Researcher: The target is an NlpC/P60 family protein from Coprobacillaceae: MNVENFISKILTYEKLPTIYKLGKFMNSYQIGKTGKKYLQCDCSGLIKGTLWGYPQNGKYGNIYPDVNANTIMTNYCYNKSSDFNNIAKGEFVWMNGHIGVYIGNGNVCECSPKWENGIQITNLKARKWAKHGYSKWLDYSSNTNTNTNKTWDIEAIAK

The starting design is a 65-residue minibinder: MDEEVTAEDHAEMLVDSLTDPASGRRGRRDPDEVLRVIEAFRRIMPDAPEVGDAALRRYRRLLRQ

The two are predicted to dock like this:
């Protein structure tokens, strides 16, 4: 998947009401006390659910394997490093049992039980991440989607 | 078997997050900003146009009170 499209999709999920649930990948929701619907996701589920196309038109068990955070970093990332001075947009950040996505500007998008709203943008320095690496599932080459900023929303919209 | 998230469920969650004071907003959002976010969502999620359509209908209904 193109890295800019992947990040754009992840950012749409971060805008939703979300809750951490082990084994979920945005494929279901639960209802809170006020009747509010919360999209269910876990740390690796944020990555896998996005790649599978959830919550809409998702295809579980397709090209992308159903693997946990540790397996993703170990087997499906490359150019791995513990030096966070040279991290690129769209790399995964990992610590034992947890994974997130570096979205640039010192920010990570991750899903965690640490807070009530499961999917959040956090500062890269807010956790002691052990490694980062490029994903074998993402295309980091330059493409036309480098123009994903807000200015294209207004000028490019057909009514 | 997990329940699928319907397009209406997805749209409800999106509009709720953009309009609910308890979702981290301070004061009222500019309606033009909310509409721009919903329209950007439609471009990002082209495989599910029914979600953006439902979100626009829901938000315009809220504006009419």
């Amino acid at each position: 998947m193109n890295v800019e499209n992947f990040i754009s999709k992840i950012l749409t999920y971060e805008k939703l009401p979300t809750i951490y649930k082990l084994g979920k990948f945005m494929n279901s929701y639960q209802i809170g006390k006020t009747g509010k619907k919360y999209l269910q996701c876990d740390c690796s589920g944020l990555i896998k659910g996005t790649l599978w196309g959830y919550p809409q038109n998702g295809k579980y068990g397709n090209i992308y394997p159903d693997v946990n955070a540790n397996t993703i970093m170990t087997n499906y990332c490359y150019n791995k490093s513990s030096d966070f001075n040279n991290i690129a947009k769209g790399e995964f950040v990992w610590m034992n049992g947890h994974i997130g996505v570096y979205i640039g500007n010192g920010n990570v998008c991750e899903c965690s039980p640490k807070w009530e709203n499961g999917i959040q943008i956090t500062n890269l320095k807010a956790r002691k991440w052990a490694k980062h690496g490029y994903s074998k599932w993402l295309d980091y080459s330059s493409n036309t989607n480098t123009n994903t900023n807000k200015t294209w929303d207004i000028e490019a919209i057909a009514k | 078997m997990d329940e699928e998230v319907t397009a209406e469920d997805h749209a409800e969650m999106l509009v709720d997050s953009l309009t609910d004071p308890a979702s981290g907003r301070r004061g009222r959002r500019d309606p033009d900003e909310v509409l721009r976010v919903i329209e950007a969502f439609r471009r990002i999620m082209p495989d599910a146009p029914e979600v953006g359509d439902a979100a626009l209908r829901r938000y315009r209904r809220l504006l009419r009170q």

How does it sit?

Modeller: Every structure and outcome here is computed, with nothing measured. The binder's opening loop lays Val5 against target Ser28, Tyr29 and Pro55. From helix 1, Asp9 and Glu12 form salt bridges with target Lys37, while Met13 and Leu14 cover target Leu16, Pro17 and Leu39. Phe41 and Ile44 in helix 2 meet the target helix around Thr12. This design is our first reference, the best so far, against which a variant is compared.

Researcher: What do E3G and H10F do?

Modeller: The variant comes out ahead in the prediction. In helix 1, His10 touches only target Pro55, whereas Phe10 also reaches Tyr13, Leu16 and Gln56, a largely nonpolar patch that plausibly suits a phenyl ring. In the loop, Glu3's glancing contacts give way to a backbone hydrogen bond between Gly3 and target Tyr29, though the loop loses bonds to target Lys24 and Gln56. Neither mutation can be credited alone, and both enter the new reference.

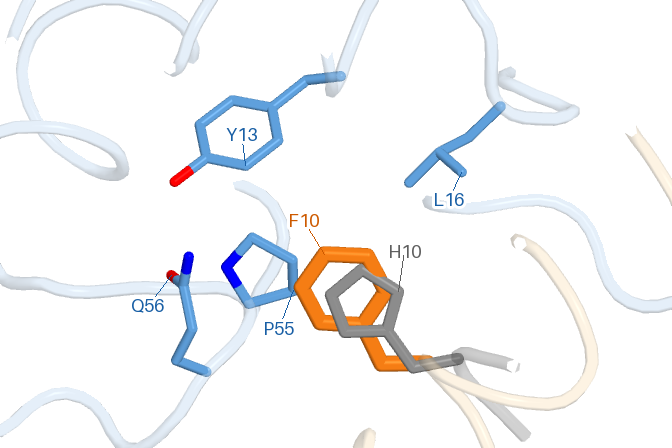
H10F is shown with target Tyr13, Leu16, Pro55 and Gln56, with the old side chain gray, the new one orange and target residues blue. These views use one predicted model apiece and draw its polar contacts as dashes; the discussion ignores those that don't recur across predictions.

Researcher: And M1T, D47H and E50Q?

Modeller: Predicted affinity is far lower, with no reliable placement of the binder. In the reference, loop residues Met1 and Asp47 hydrogen-bond to target Ile31 and Tyr60 respectively, while Glu50 in helix 3 has no lasting partner. Met1 bonds through its backbone, so replacing Asp47 may be the costlier change.

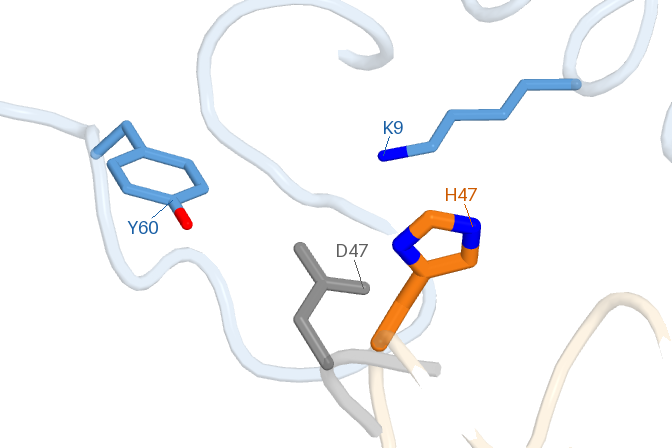
D47H is overlaid on the reference pose beside target Lys9 and Tyr60.

Researcher: What about M13Q, D20Y and V37I?

Modeller: The predicted effect is strongly negative, and the pose is uncertain. Binder Met13 normally rests against target Lys37 and Leu39, where polar glutamine may fit poorly. Val37 in helix 2 meets target Ile154 and Ala158, and loop residue Asp20 grazes target Lys36, so those replacements could contribute.

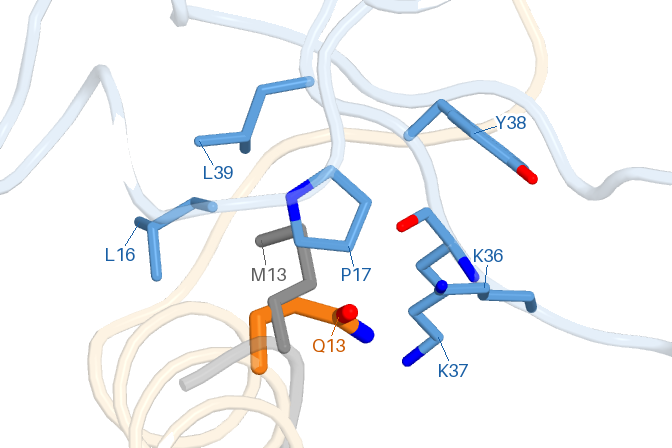
M13Q is shown among target Leu16, Pro17, Lys37 and Leu39.

Researcher: How do M1I, D2N and A40W fare?

Modeller: They come out far behind in the prediction. Both loop positions keep their hydrogen bonds, to target Ile31 and Gln40. In helix 2, Ala40 touches target Ile154 and Ile157; tryptophan keeps Ile157 and reaches Ser8 and Trp152, but both it and binder Ile44 lose Ile154. The ring may be too bulky for close packing.

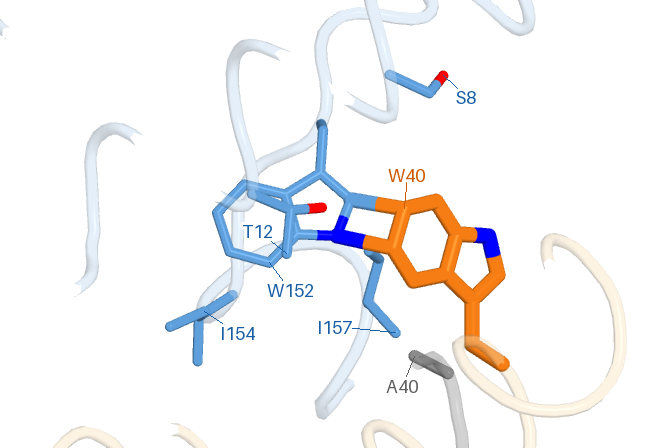
A40W appears with target Ser8, Trp152, Ile154 and Ile157.

Researcher: What happens with M1R, V5D and F41E?

Modeller: They are predicted to diminish binding greatly, leaving no dependable pose. Binder Val5 lies against target Tyr29 and its neighbours, and Phe41 against target Thr12, so charges there probably pay for shedding water. Arginine's effect on the first residue's backbone bond is unclear.

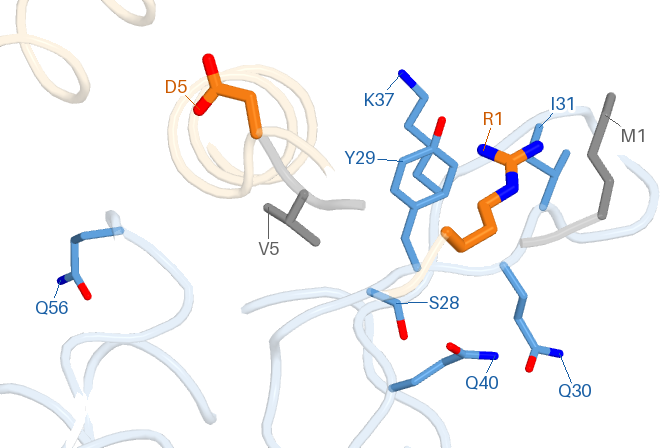
V5D and M1R are overlaid on the reference pose near target Ser28, Tyr29 and Ile31.

Researcher: And D9W, V37I and M45Q?

Modeller: That variant is far inferior by the score, and its position is unresolved. Tryptophan cannot reproduce Asp9's salt bridge to target Lys37, and glutamine puts a polar group where loop residue Met45 covers target Lys9, Thr12 and Tyr13. Either could matter, and V37I again has company, so its own effect is unknown.

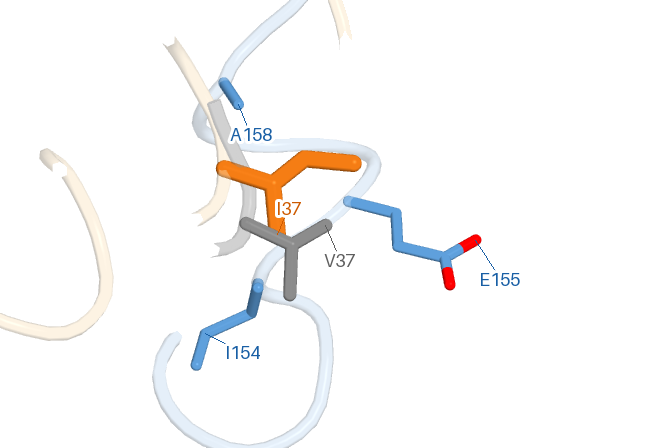
V37I is shown beside target Ile154, Glu155 and Ala158.

Researcher: What of E4P with E33Q?

Modeller: Predicted affinity is lower. In the opening loop, Pro4 skims target Asn27, Ser28 and Tyr29 just as Glu4 does. In helix 2, Gln33 removes a like-charge encounter with target Glu155 and forms nothing new. These contacts don't explain the decline.

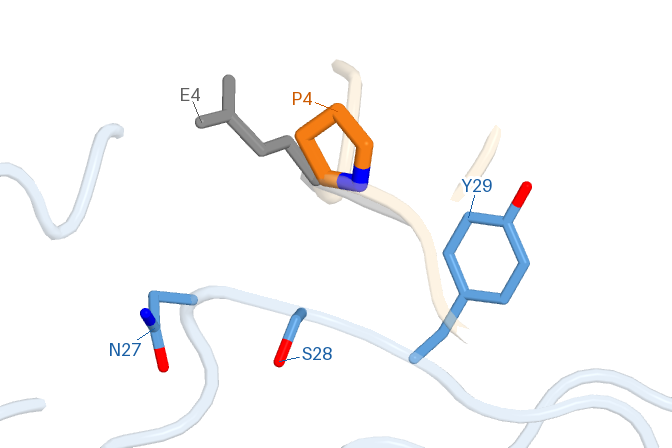
E4P appears alongside target Asn27, Ser28 and Tyr29.

Researcher: And E4Y with R36V?

Modeller: The pair falls far behind in the prediction. Tyr4 stays as peripheral as the glutamate. Arg36 in helix 2 leans on target Ala158 and hydrogen-bonds to its backbone, and valine does neither. The pose shifts, and binder Arg25 and Arg29 lose their salt bridges to target Glu155, suggesting that Arg36 helps anchor this edge.

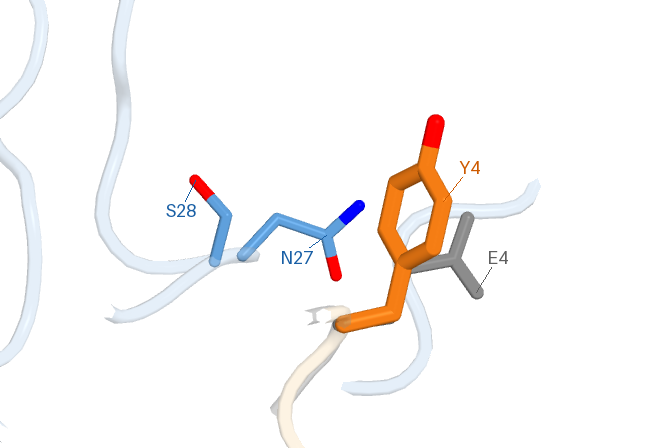
E4Y is shown with target Asn27 and Ser28.

Researcher: How about D2K, V5T and R36W?

Modeller: The predicted effect is sharply negative, with no trustworthy pose. Asp2's hydrogen bond to target Gln40, Val5's nonpolar packing and Arg36's bond to target Ala158 are all at risk. Threonine resembles valine in shape, but its hydroxyl may lack a partner.

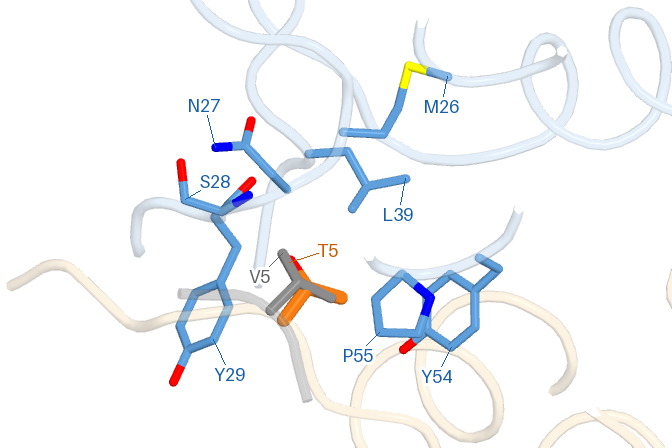
V5T is shown among target Asn27, Ser28, Tyr29 and Pro55.

Researcher: What do E12L and E33Q give?

Modeller: Much lower predicted affinity. Leucine gives up Glu12's salt bridge to target Lys37, and Gln33 again finds no partner. Binder Arg29 and Arg36 also let go of target Glu155 and Ala158. Relieving the repulsion at binder position 33 apparently cannot offset these losses.

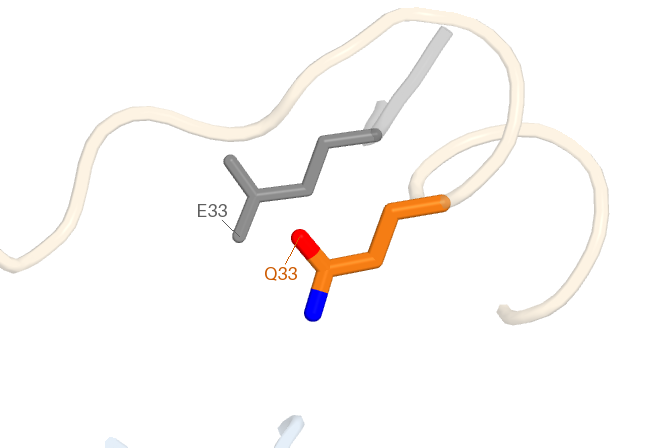
E33Q is shown with no target residue near enough to draw.

Researcher: And M13A with R25L?

Modeller: They are predicted to diminish binding severely, and the binder cannot be placed with confidence. Alanine probably leaves a gap where Met13 meets target Lys37 and Leu39. In the loop after helix 1, leucine also cannot replace Arg25's salt bridge to target Glu155.

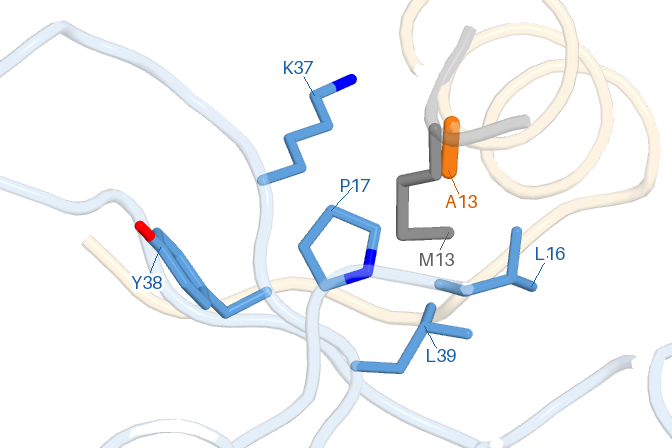
M13A appears with target Leu16, Pro17, Lys37 and Leu39.

Researcher: What about L14H and R43N?

Modeller: The variant is much inferior by the score. His14 keeps Leu14's contact with target Leu16 and adds Thr12, while Asn43 in helix 2 loses a faint touch on target Ile157. Binder Ala40, Phe41 and Met45 each lose packing, so a polar ring may unsettle this nonpolar neighbourhood.

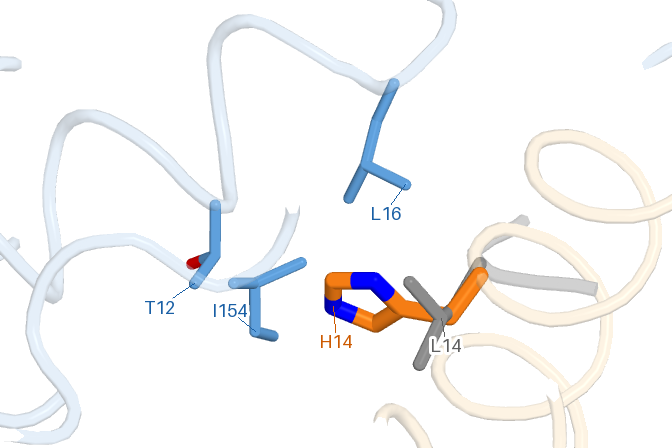
L14H is shown with target Thr12, Leu16 and Ile154.

Researcher: And L14H together with E12D and R25H?

Modeller: This comes out behind in the prediction. His14 again meets target Thr12 and Leu16. The shorter Asp12 loses target Lys37, suggesting that reach matters as well as charge, and His25 loses target Glu155. The contacts don't show why this setback is smaller than the previous one.

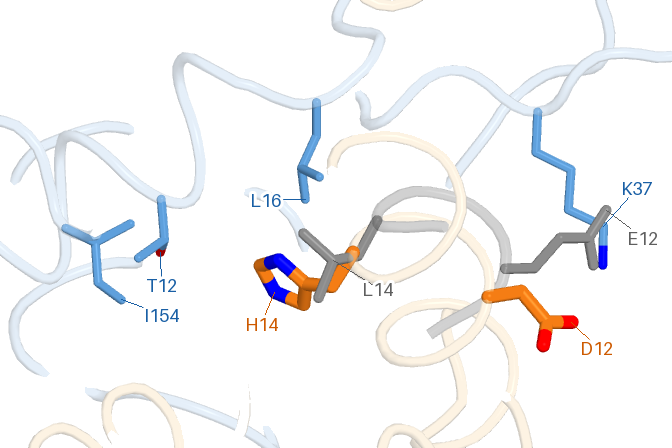
L14H and E12D appear with target Thr12, Leu16, Lys37 and Ile154.

Researcher: How do D9E and R29Y do?

Modeller: Predicted affinity is far lower. Glu9 preserves Asp9's contacts with target Tyr29 and Lys37. At binder loop position 29, tyrosine trades the salt bridge with target Glu155 for a light brush against Ala158. The pose moves and binder Arg36 loses its hydrogen bond, making the missing arginine the likelier cause.

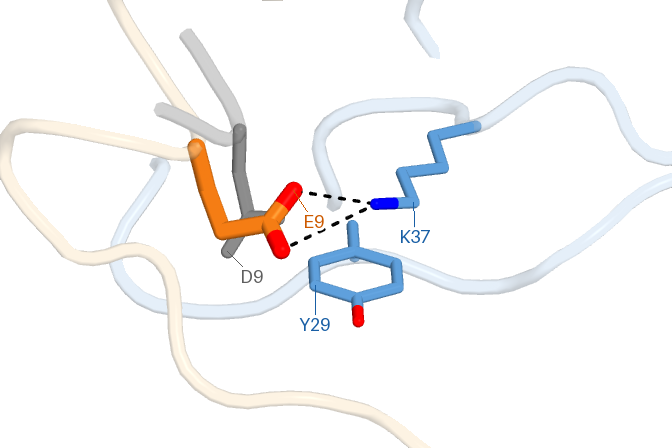
D9E is shown beside target Tyr29 and Lys37.

Researcher: What about D2H, F41H and V51E?

Modeller: Their predicted effect is heavily negative, and no clear pose emerges. The histidines may disturb Asp2's bond to target Gln40 and Phe41's nonpolar contact with target Thr12. Val51 in helix 3 has no stable partner in the reference, so its role is uncertain.

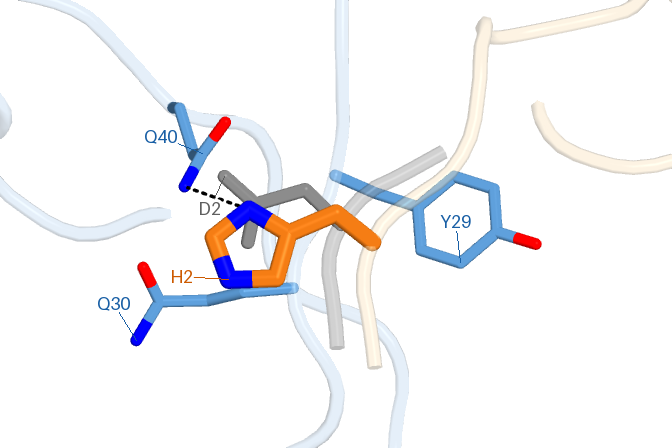
D2H appears near target Tyr29, Gln30 and Gln40.

Researcher: And L14F, R36V and R43M?

Modeller: They land far behind in the prediction. Phe14 extends beyond target Leu16 to Thr12 and Ile154, and Met43 finds target Thr148. But Val36 again loses target Ala158, and binder Ala40 loses target Ile154. The new packing seemingly doesn't compensate.

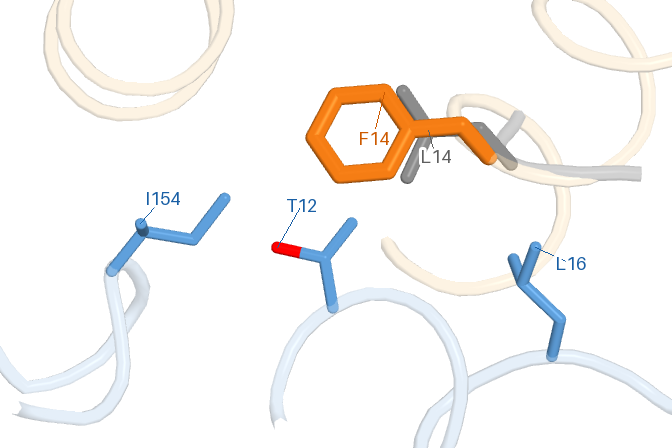
L14F is shown with target Thr12, Leu16 and Ile154.

Researcher: What follows from E12Q, E33D and F41Y?

Modeller: They are predicted to diminish binding greatly. Neutral Gln12 only grazes target Lys37, Asp33 engages nothing consistently, and Tyr41 keeps Phe41's contact with target Thr12. Binder Leu14, Arg36 and Ala40 lose contacts too. Every replacement of Glu12 has broken its salt bridge, a plausible cost, though none isolates it.

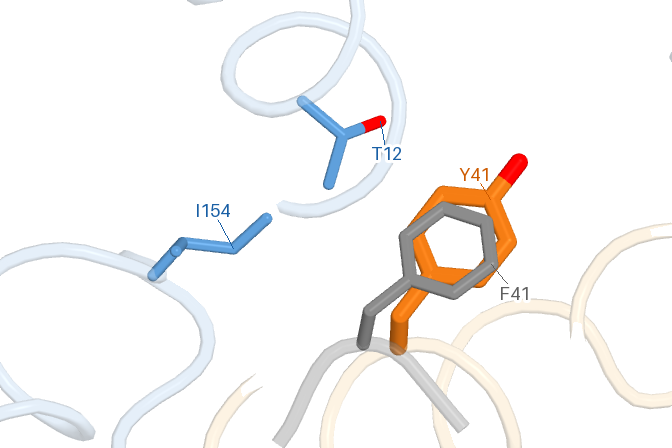
F41Y appears beside target Thr12 and Ile154.

Researcher: How about F10Y, D20T and R36F?

Modeller: By the score they are far inferior, with no settled pose. Tyrosine brings a hydroxyl to Phe10's patch around target Tyr13 and Leu16, and Phe36's side chain cannot hydrogen-bond to target Ala158. Either seems more consequential than changing the peripheral Asp20.

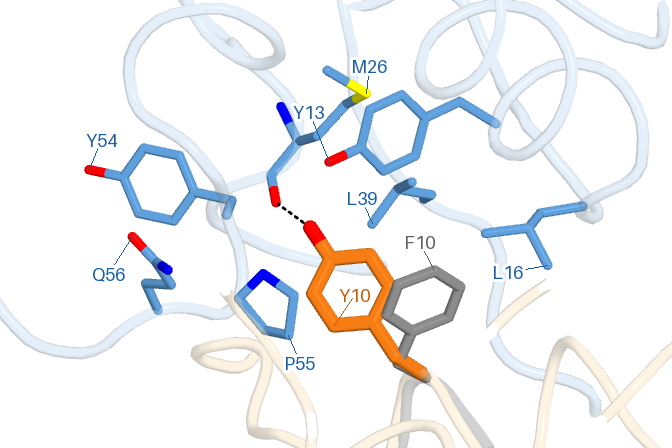
F10Y is shown among target Tyr13, Leu16, Tyr54, Pro55 and Gln56.

Researcher: And L18M, V37M and R42K?

Modeller: Predicted affinity is higher, and all three join the reference. Met37 keeps Val37's contacts with target Ile154 and Ala158 and adds Glu155, perhaps because a longer, flexible chain follows that helix better. In helix 1, Met18 brushes target Ile154 where Leu18 brushes Glu155; position 42 in helix 2 stays unengaged. Binder Glu33's like-charge encounter disappears, as do Arg25's salt bridge and Phe10's contact with target Pro55. Met37 is a plausible contributor, but it isn't tested alone.

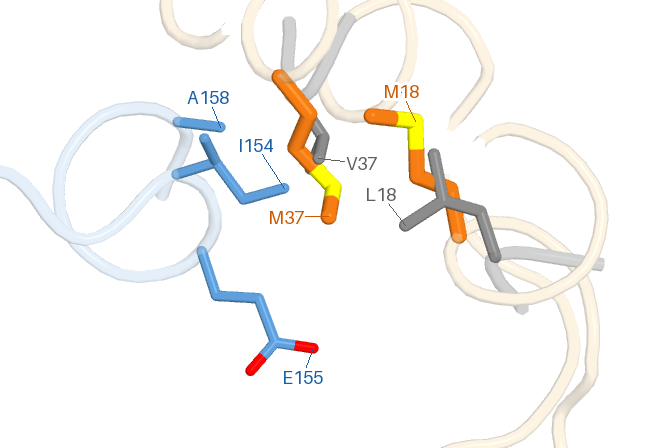
V37M and L18M appear with target Ile154, Glu155 and Ala158.

Researcher: Which design is best overall?

Modeller: The one carrying E3G, H10F, L18M, V37M and R42K, which comes out far ahead of the start and has a confidently predicted interface: MDGEVTAEDFAEMLVDSMTDPASGRRGRRDPDEVLRMIEAFKRIMPDAPEVGDAALRRYRRLLRQ

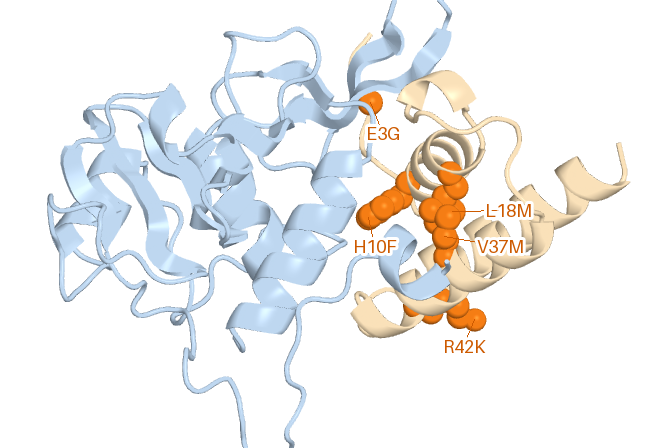
The final complex is shown with the target pale blue, the binder pale orange and side chains differing from the start as orange spheres.

Researcher: What does this target want from a binder?

Modeller: Because mutations come in groups, each preference is an inference. The predictions favor a nonpolar centre: binder Phe10 against target Tyr13, Leu16 and Tyr54, Met13 against target Pro17, Lys37 and Leu39, Leu14 against target Leu16, and Phe41 and Met45 around target Thr12. They favor flexible Met37 and small Ala40 facing target Ile154, and an opening loop in which Gly3 and nonpolar Val5 make backbone bonds to target Tyr29 and Asn27.

Around that centre, they favor charges with enough reach: binder Asp9 and Glu12 for target Lys37, Arg29 for target Glu155, and Arg36 for the backbone of target Ala158. Binder Arg25's bridge appears dispensable. They disfavor variants that put polar groups into the nonpolar contacts, add a bulky ring at binder position 40, shorten or neutralize Glu12, or give up Arg29 or Arg36, even when new contacts appear elsewhere.